The target is a bacterial HTH arsR-type domain-containing protein.

Target sequence: MEEIKYEEEITDLADLFKIFGDSTRLKILYVLMKKEKNVTEITDDLNMTQSAVSHSLRILKTNKLVSARREGKAVYYSLADDHVKTIIAMGKEHIEED

Starting binder sequence: SEKEREIKRLNNQIEALLKEIRSLMGKLFGLYAQLVEVEQSPNGTQEQIAALKAQIAQTMQQIMDDIAQAQADVAEVKALAQ

Structure prediction before any mutation:
């Protein structure tokens, strides 16, 4: 049934929008597009407090937008999958000047 | 049937709204990326920051409106399909 397919997709997008509605979370996703980073690197890149960055990373991880891996005593964060990158790429095509 | 034609029309509308929502979410991310670059630039101005924040707010409102419309359209399809 086609209405079931659309309802799930709408719910997924609404949930994603709740994440995209926060400036700190989107800025974190932006700096992670280039490479994985630990909390200190993210705080330095964004000139933010460690507690604000850590709070946002917890939300992003819970919502499966970032992944964490441990290397020694450090935790490194990266974009979880190509889903996030795909949405960003679609939007970039629409707002590019060319 | 008339119900089937209306359901098809609503499903086409929903599909268009979903494509627009995905595009607007990408635009929102791009605007925040520009905001980060301007805020960190020695040449960034408060006028540039204010303009980007206004575009972000407008884009967020467009996404909210489109999501609400898509949800309403799904509810109407369900009602017609009963």
């Amino acid at each position: 049934m086609e209405e079931i397919k659309y309802e799930e997709e709408i719910t997924d997008l609404a949930d994603l929008f709740k994440i995209f509605g926060d400036s700190t979370r989107l800025k974190i996703l932006y700096v992670l597009m280039k490479k994985e980073k630990n909390v200190t690197e993210i705080t330095d890149d964004l000139n933010m407090t460690q507690s604000a960055v850590s709070h946002s990373l917890r939300i992003l991880k819970t919502n499966k937008l970032v992944s964490a891996r441990r290397e020694g005593k450090a935790v490194y964060y990266s974009l979880a999958d190509d889903h996030v990158k795909t949405i960003i790429a679609m939007g970039k095509e629409h707002i590019e000047e060319d | 049937s008339e119900k089937e034609r209306e359901i098809k029309r609503l499903n086409n509308q929903i599909e268009a709204l979903l494509k627009e929502i995905r595009s607007l979410m990408g635009k929102l991310f791009g605007l925040y990326a520009q905001l980060v670059e301007v805020e960190q630039s020695p040449n960034g101005t408060q006028e540039q920051i204010a303009a980007l924040k206004a575009q972000i707010a407008q884009t967020m409102q467009q996404i909210m409106d489109d999501i609400a419309q898509a949800q309403a359209d799904v509810a109407e399809v369900k009602a017609l399909a009963q």

All structures and effects on binding described here come from computation, not experiment.

Problem 1. What does R5->A, early in the binder's first helix, do to the starting design?

Solution. It is predicted to be neutral. Neither arginine nor alanine makes a lasting contact with the target, which probably explains the indifference. The starting design remains the parent sequence, the best design so far, on which each trial builds.

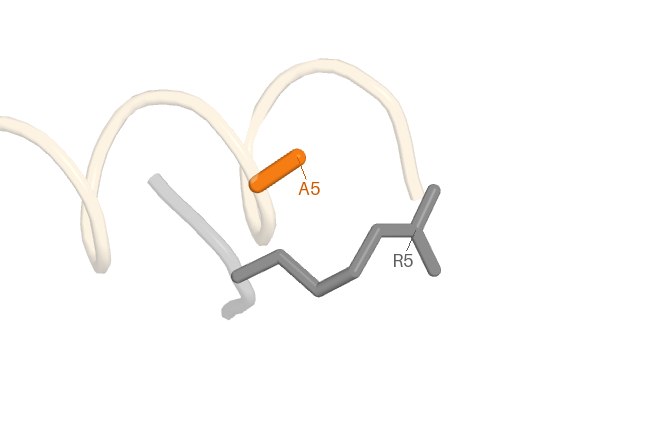
R5->A, with no target residue near enough to draw; close-ups show the old side chain in gray, the new one in orange and target residues in blue. The close-ups each come from a single predicted structure, whose polar contacts are dashed; only those that persist from model to model count as bonds in the text.

Problem 2. How does K78->V, near the end of the second helix, fare?

Solution. Predicted affinity falls, and K78 stays. The lysine forms a salt bridge with target E7, whereas valine rests against target E3. A small nonpolar contact seems a poor exchange for a charge pair on this acidic stretch.

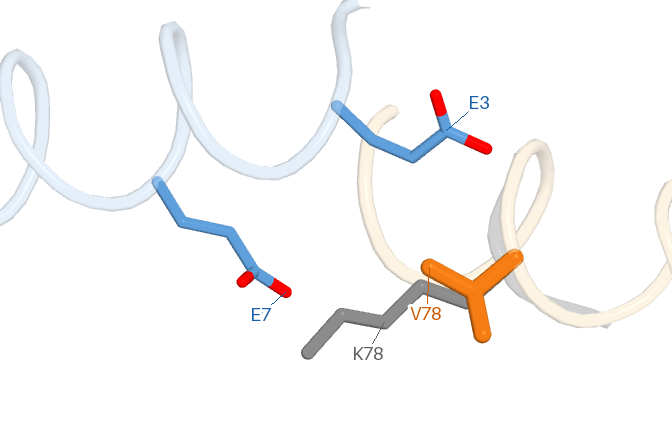
K78->V beside target E3 and E7.

Problem 3. What follows from Y32->F + M64->S + Q71->E, spread over both helices?

Solution. The design ranks about level with the parent sequence, which is retained. Phenylalanine lies against target S23 and L26 as tyrosine does, and position 71 still meets target I10. Serine gives up most of methionine's contact with target F17. The tyrosine hydroxyl and the long methionine may both be dispensable, although opposing effects could cancel.

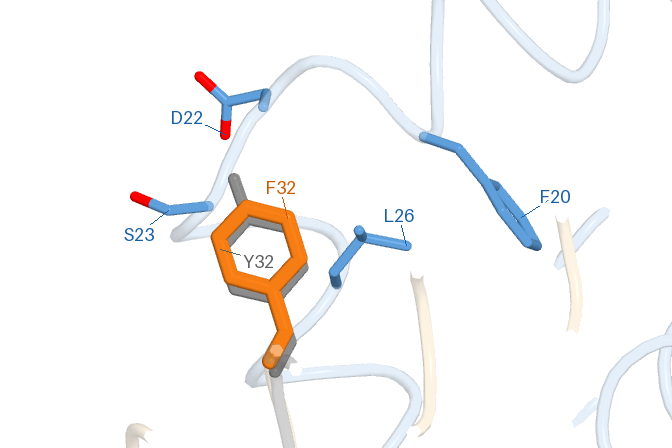
Y32->F with target F20, D22, S23 and L26.

Problem 4. What is the effect of R22->Q, midway along the first helix?

Solution. Predicted affinity holds steady, and the mutation is not adopted. Glutamine loses the salt bridge to target E9, keeps target L13 and reaches target M90. Binder M25, F29 and Y32 add contacts with target I87, F20 and K27, respectively, which may offset the missing charge pair.

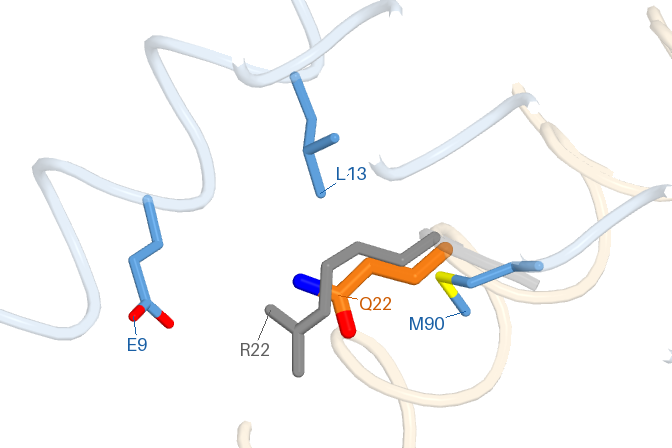
R22->Q among target E9, L13 and M90.

Problem 5. How does the design respond to A70->I in the second helix?

Solution. With a large predicted loss, so A70 stays. Alanine sits against target I10. The mutant cannot be placed reliably on the target, so its contacts offer no explanation. One possibility is that a bulky, branched side chain does not fit where a methyl group does.

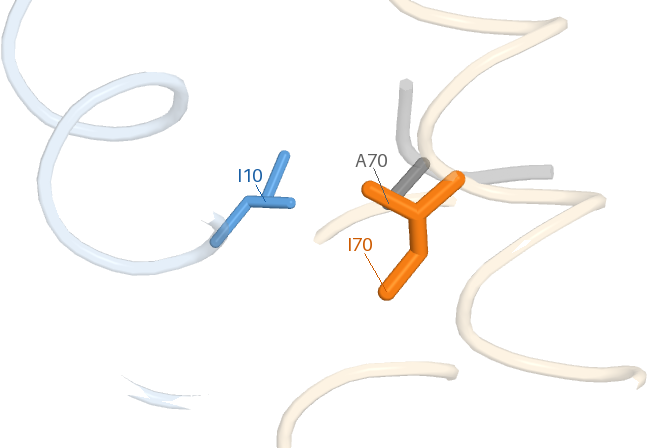
A70->I next to target I10.

Problem 6. Where does V74->N, one helical turn farther on, rank?

Solution. It ranks higher and becomes the parent sequence. Valine only grazes target Y6, E7 and I10, while asparagine settles against E7 and I10. Binder I7 now meets target E3, and binder N11 hydrogen-bonds to that residue's backbone and touches target K5, although binder Q71 loosens from target I10. A polar amide may suit this partly charged surface, but the benefit could also come from the neighboring adjustments.

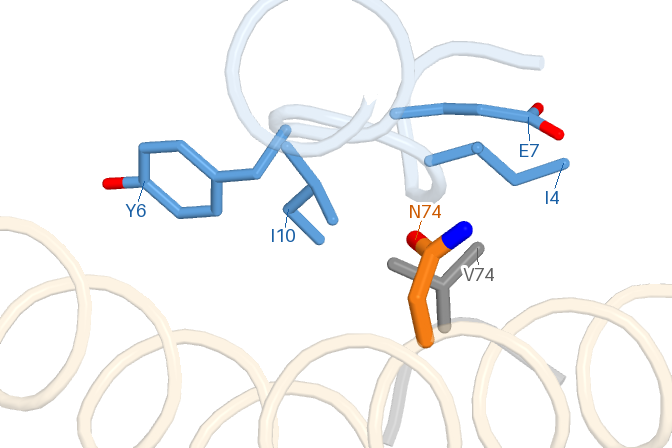
V74->N with target I4, Y6, E7 and I10.

Problem 7. What happens with Y32->V + Q71->R + N74->I?

Solution. Predicted affinity rises, and all three mutations are carried forward. Valine keeps target L26 and K27 and trades target S23 for Y30. Arginine lies against target I10 and A14, which glutamine only brushes, and isoleucine preserves the contacts with target E7 and I10. Binder L28 and M60 gain target F17 and F20, respectively, while the recent additions at binder I7 and N11 disappear. Better nonpolar packing is a plausible cause, but no single mutation can take the credit.

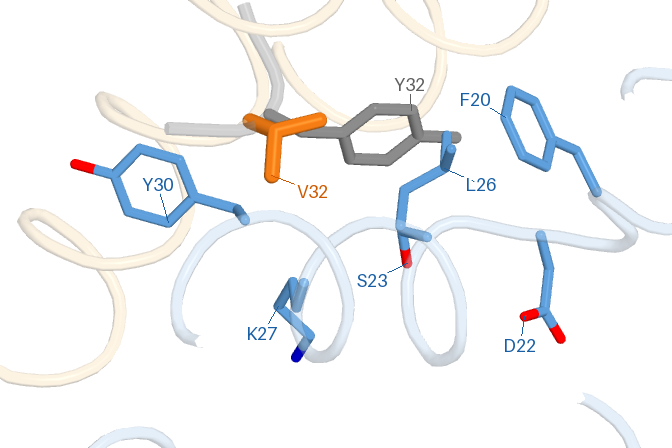
Y32->V near target S23, L26, K27 and Y30.

Problem 8. How does A33->F + K53->M + K78->E compare with the parent sequence?

Solution. It ranks far lower and is discarded. Position 33 still contacts target Y30, and position 53 loses only a faint touch on target S23. At 78, the salt bridge to target E7 gives way to two negative charges close together. Repulsion there would agree with the result for K78->V, though the bulkier F33 may also contribute.

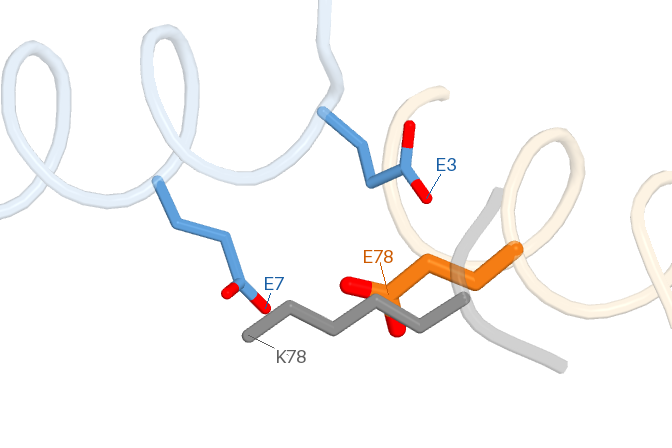
K78->E beside target E3 and E7.

Problem 9. What does K53->E, in the second helix, do alone?

Solution. The ranking is essentially unchanged, and K53 is retained. Glutamate forms a hydrogen bond with target S23, which lysine scarcely reaches. Such a bond may merely replace bonds to water, leaving little net benefit.

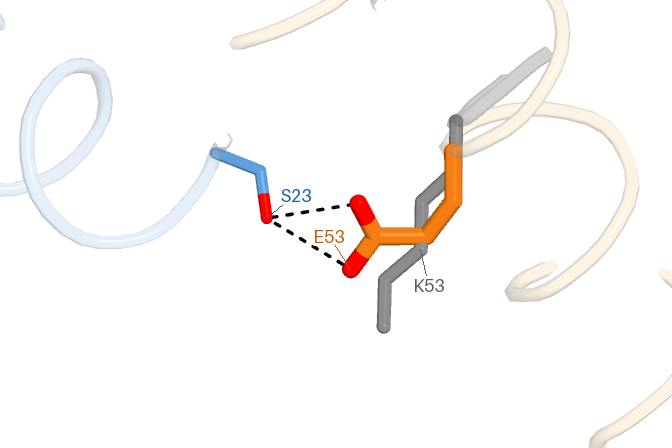
K53->E next to target S23.

Problem 10. What is predicted for E15->K + L18->Y + I74->K?

Solution. Predicted affinity falls sharply, and the parent sequence stands. Binder K15 loses glutamate's hydrogen bond and packing with target Y6. Position 18 moves from target Y6 and E9 to E7 and I10, and binder K74 hardly reaches target E7. The salt bridge from binder R22 to target E9 also goes. The fit along the target's first helix appears disturbed, with the blame impossible to divide.

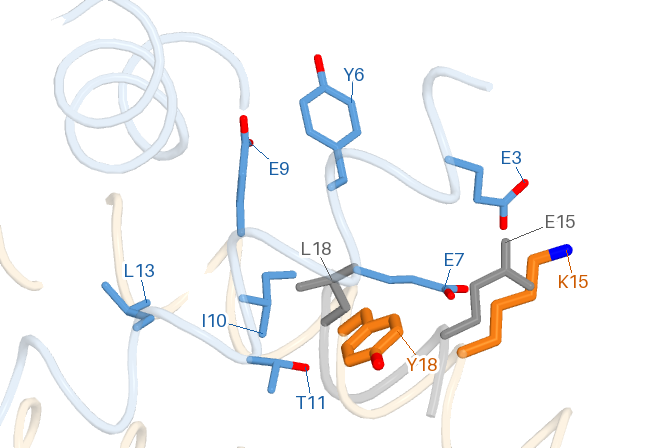
L18->Y and E15->K with target residues including E3, Y6, E7, E9 and I10.

Problem 11. How does I21->L + I67->V, one mutation in each helix, fare?

Solution. The pair is predicted to be deleterious and is dropped. Leucine makes firmer contact with target L13, but shortening residue 67 leaves it only target A14, without L13 and F17. That lost reach may outweigh the added packing, although neither mutation is tested alone.

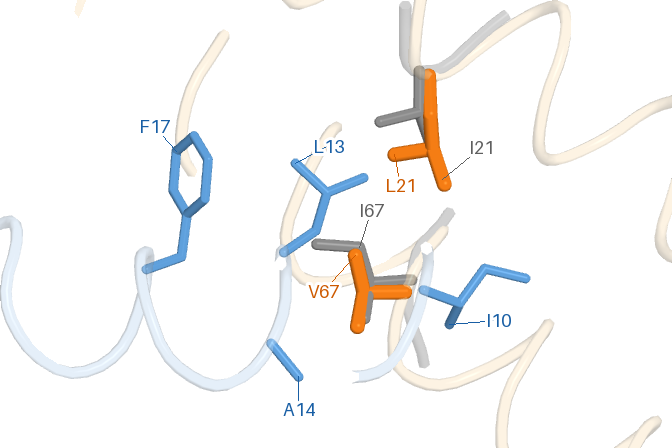
I67->V and I21->L with target I10, L13, A14 and F17.

Problem 12. What comes of M25->F + I63->H?

Solution. A large predicted loss, so neither is kept. Methionine contacts target F17 and I87, whereas phenylalanine spreads over target L13, L16, F17 and F20. Histidine meets target F17 as isoleucine does. These contacts do not explain the drop. A rigid ring may crowd the site, or polar histidine may be costly to bury against a nonpolar patch.

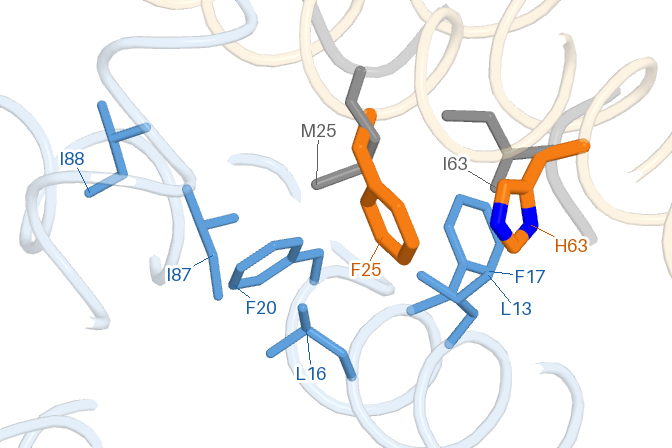
M25->F and I63->H among target L13, L16, F17, F20, I87 and I88.

Problem 13. Where does G26->L + F29->I, both in the first helix, rank?

Solution. It ranks higher, and both mutations join the parent sequence. Glycine only skims target G91, while leucine reaches target M90, G91 and H94. Isoleucine keeps target L26 and I88 and exchanges target Y30 for F20 and G91. The binder shifts on the target, gaining a hydrogen bond from its N11 to target E2 and losing some packing, including that of its M25 on target I87. Filling space beside the target's last helix probably helps, but the two mutations are judged only together.

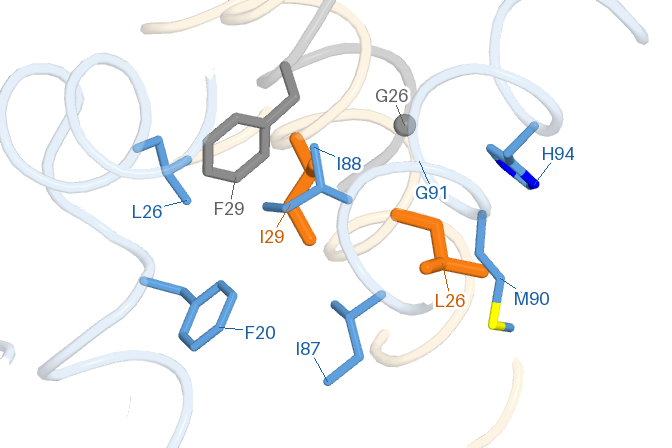
F29->I and G26->L with target F20, L26, I88, M90, G91 and H94.

Problem 14. What is the effect of I29->A + I74->R?

Solution. It is predicted to be strongly deleterious and is rejected. Alanine gives up isoleucine's hold on target F20, L26, I88 and G91, making only glancing contact with I87 and I88. Arginine leaves target Y6 and I10 and forms salt bridges with target E3 and E7. Binder S23 also loses its hydrogen bonds to target H94. The new charge pairs apparently cannot make up for what is lost.

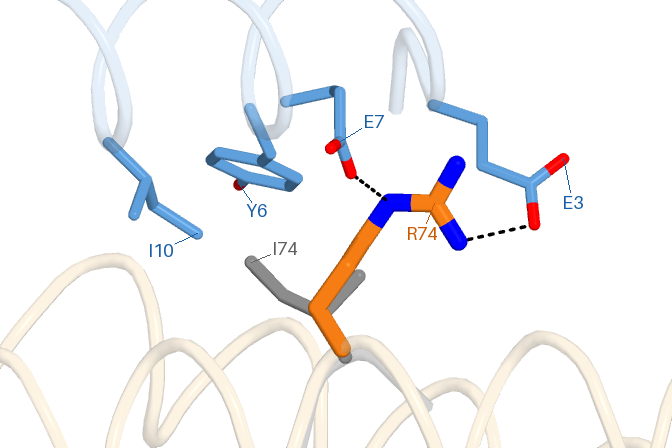
I74->R near target E3, Y6, E7 and I10.

Problem 15. How does the design respond to V36->A, late in the first helix?

Solution. Predicted affinity falls steeply, so V36 stays. Valine fits among target K27, Y30 and L46, while alanine reaches only Y30. Because this is a single mutation, it is good evidence that filling this small pocket matters.

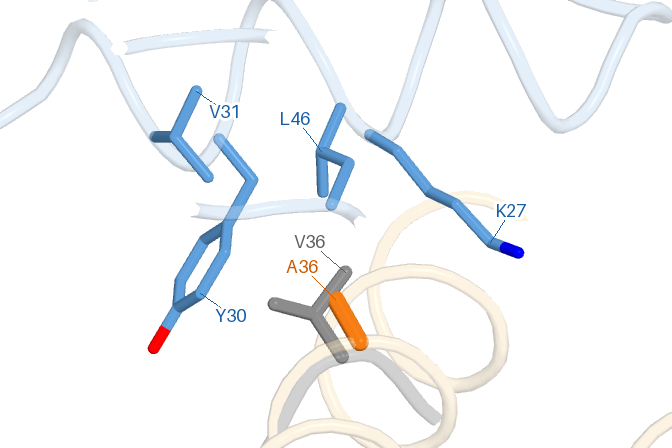
V36->A among target K27, Y30, V31 and L46.

Problem 16. What does M25->A do?

Solution. The design ranks far lower, and M25 is retained. In the parent sequence, methionine lies against target L16, F17 and F20; alanine just grazes target F17 and I87. Contacts gained elsewhere, such as binder M60 on target F20, do not rescue it. Taken with the trial containing M25->F, this suggests a need for a side chain that is long, nonpolar and perhaps flexible.

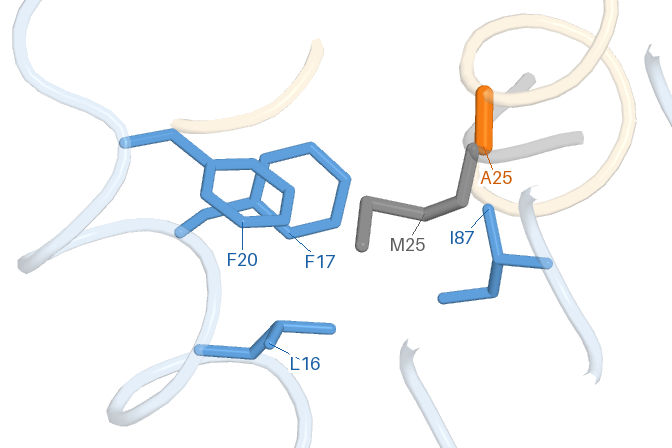
M25->A with target L16, F17, F20 and I87.

Problem 17. What is predicted for E2->Q, at the start of the binder?

Solution. No appreciable gain or loss, so the parent sequence stands. Neither side chain engages the target consistently, and removing the charge presumably leaves the interface as it is.

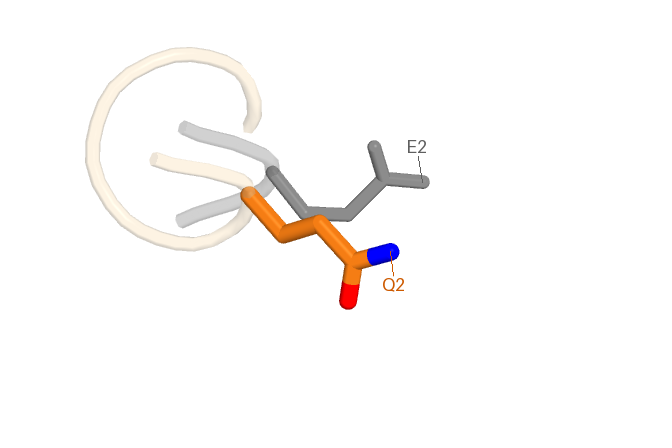
E2->Q, with no target residue close enough to show.

Problem 18. How does N12->D, in the first helix, fare?

Solution. It is predicted to be neutral and is not carried forward. Unlike its neighbor N11, binder residue 12 has no stable target partner in either form, so the added negative charge probably has little to act on.

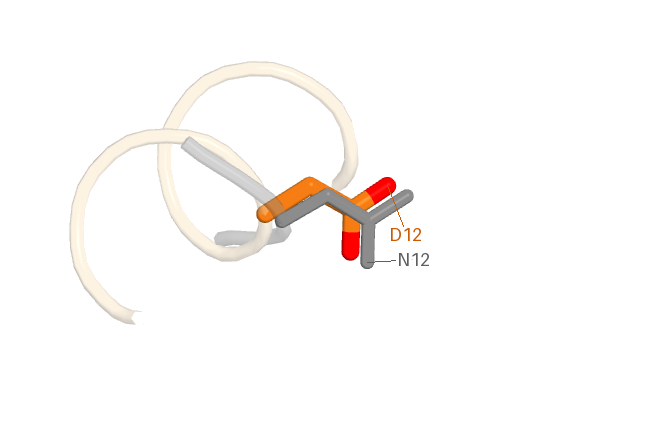
N12->D, with no target residue within drawing range.

Problem 19. What follows from S23->D + R71->Y + I74->N?

Solution. A predicted gain, and all three mutations are kept. Aspartate retains the backbone hydrogen bond to target H94 but not serine's additional one. Tyrosine covers target I10 and A14, where arginine in this parent sequence meets only I10. Asparagine keeps target E7 and I10 and releases Y6. Binder I7 and N11 regain their contacts with target E3 and K5, and N11 lets go of target E2. The same gains accompany V74->N, hinting that asparagine encourages this arrangement, though its share of the result is not isolated.

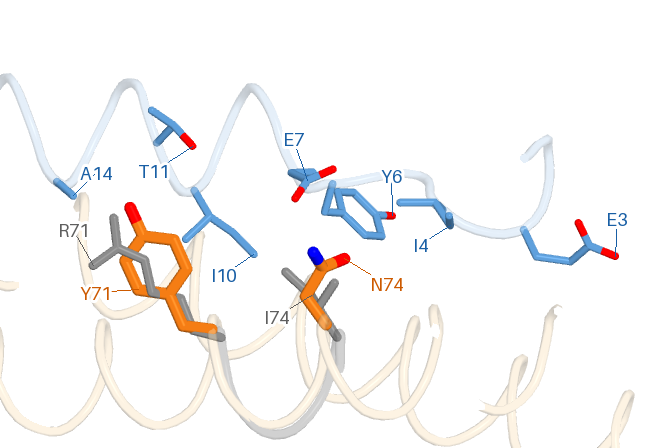
I74->N and R71->Y with target residues including E3, Y6, E7, I10 and A14.

The best design overall comes from this last trial and ranks far higher than the start, with a confidently predicted interface. It carries S23->D + G26->L + F29->I + Y32->V + Q71->Y + V74->N.

Final binder sequence: SEKEREIKRLNNQIEALLKEIRDLMLKLIGLVAQLVEVEQSPNGTQEQIAALKAQIAQTMQQIMDDIAQAYADNAEVKALAQ

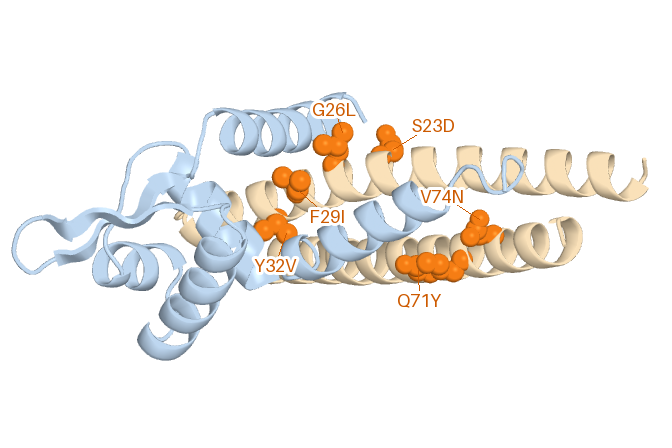
The whole final complex, with the target in pale blue, the binder in pale orange and side chains that differ from the start as orange spheres.

Against this target, the predictions favor a closely fitted nonpolar face with polar residues at its edges. On the binder's first helix, the clearest needs are a long side chain like M25 at the patch around target L16, F17 and F20, and a branched one like V36 among target K27, Y30 and L46. Alanine at either brings a large predicted loss. Binder L26 and I29 are favored as a pair, placing aliphatic side chains against the target's last helix. Binder position 32 appears more tolerant, accepting an aromatic ring or valine.

On the second helix, the predictions favor a small residue at 70 against target I10 and a positive one at 78 opposite target E7. Evidence from combined mutations also supports I63 and I67 on target F17, and Y71 over target I10 and A14. At binder position 74, asparagine and isoleucine both appear in improved designs, but only asparagine is shown to help alone.

The predictions argue against shrinking the nonpolar anchors, enlarging binder A70 to isoleucine, and removing or reversing the charge of binder K78. Less certainly, since these come in combinations, they disfavor a positive charge at binder position 74, aromatic rings at 18, 25 and 33, and histidine at 63. Changes at binder positions 2, 5 and 12, away from the target, offer no predicted benefit, and an extra hydrogen bond or salt bridge does not guarantee one.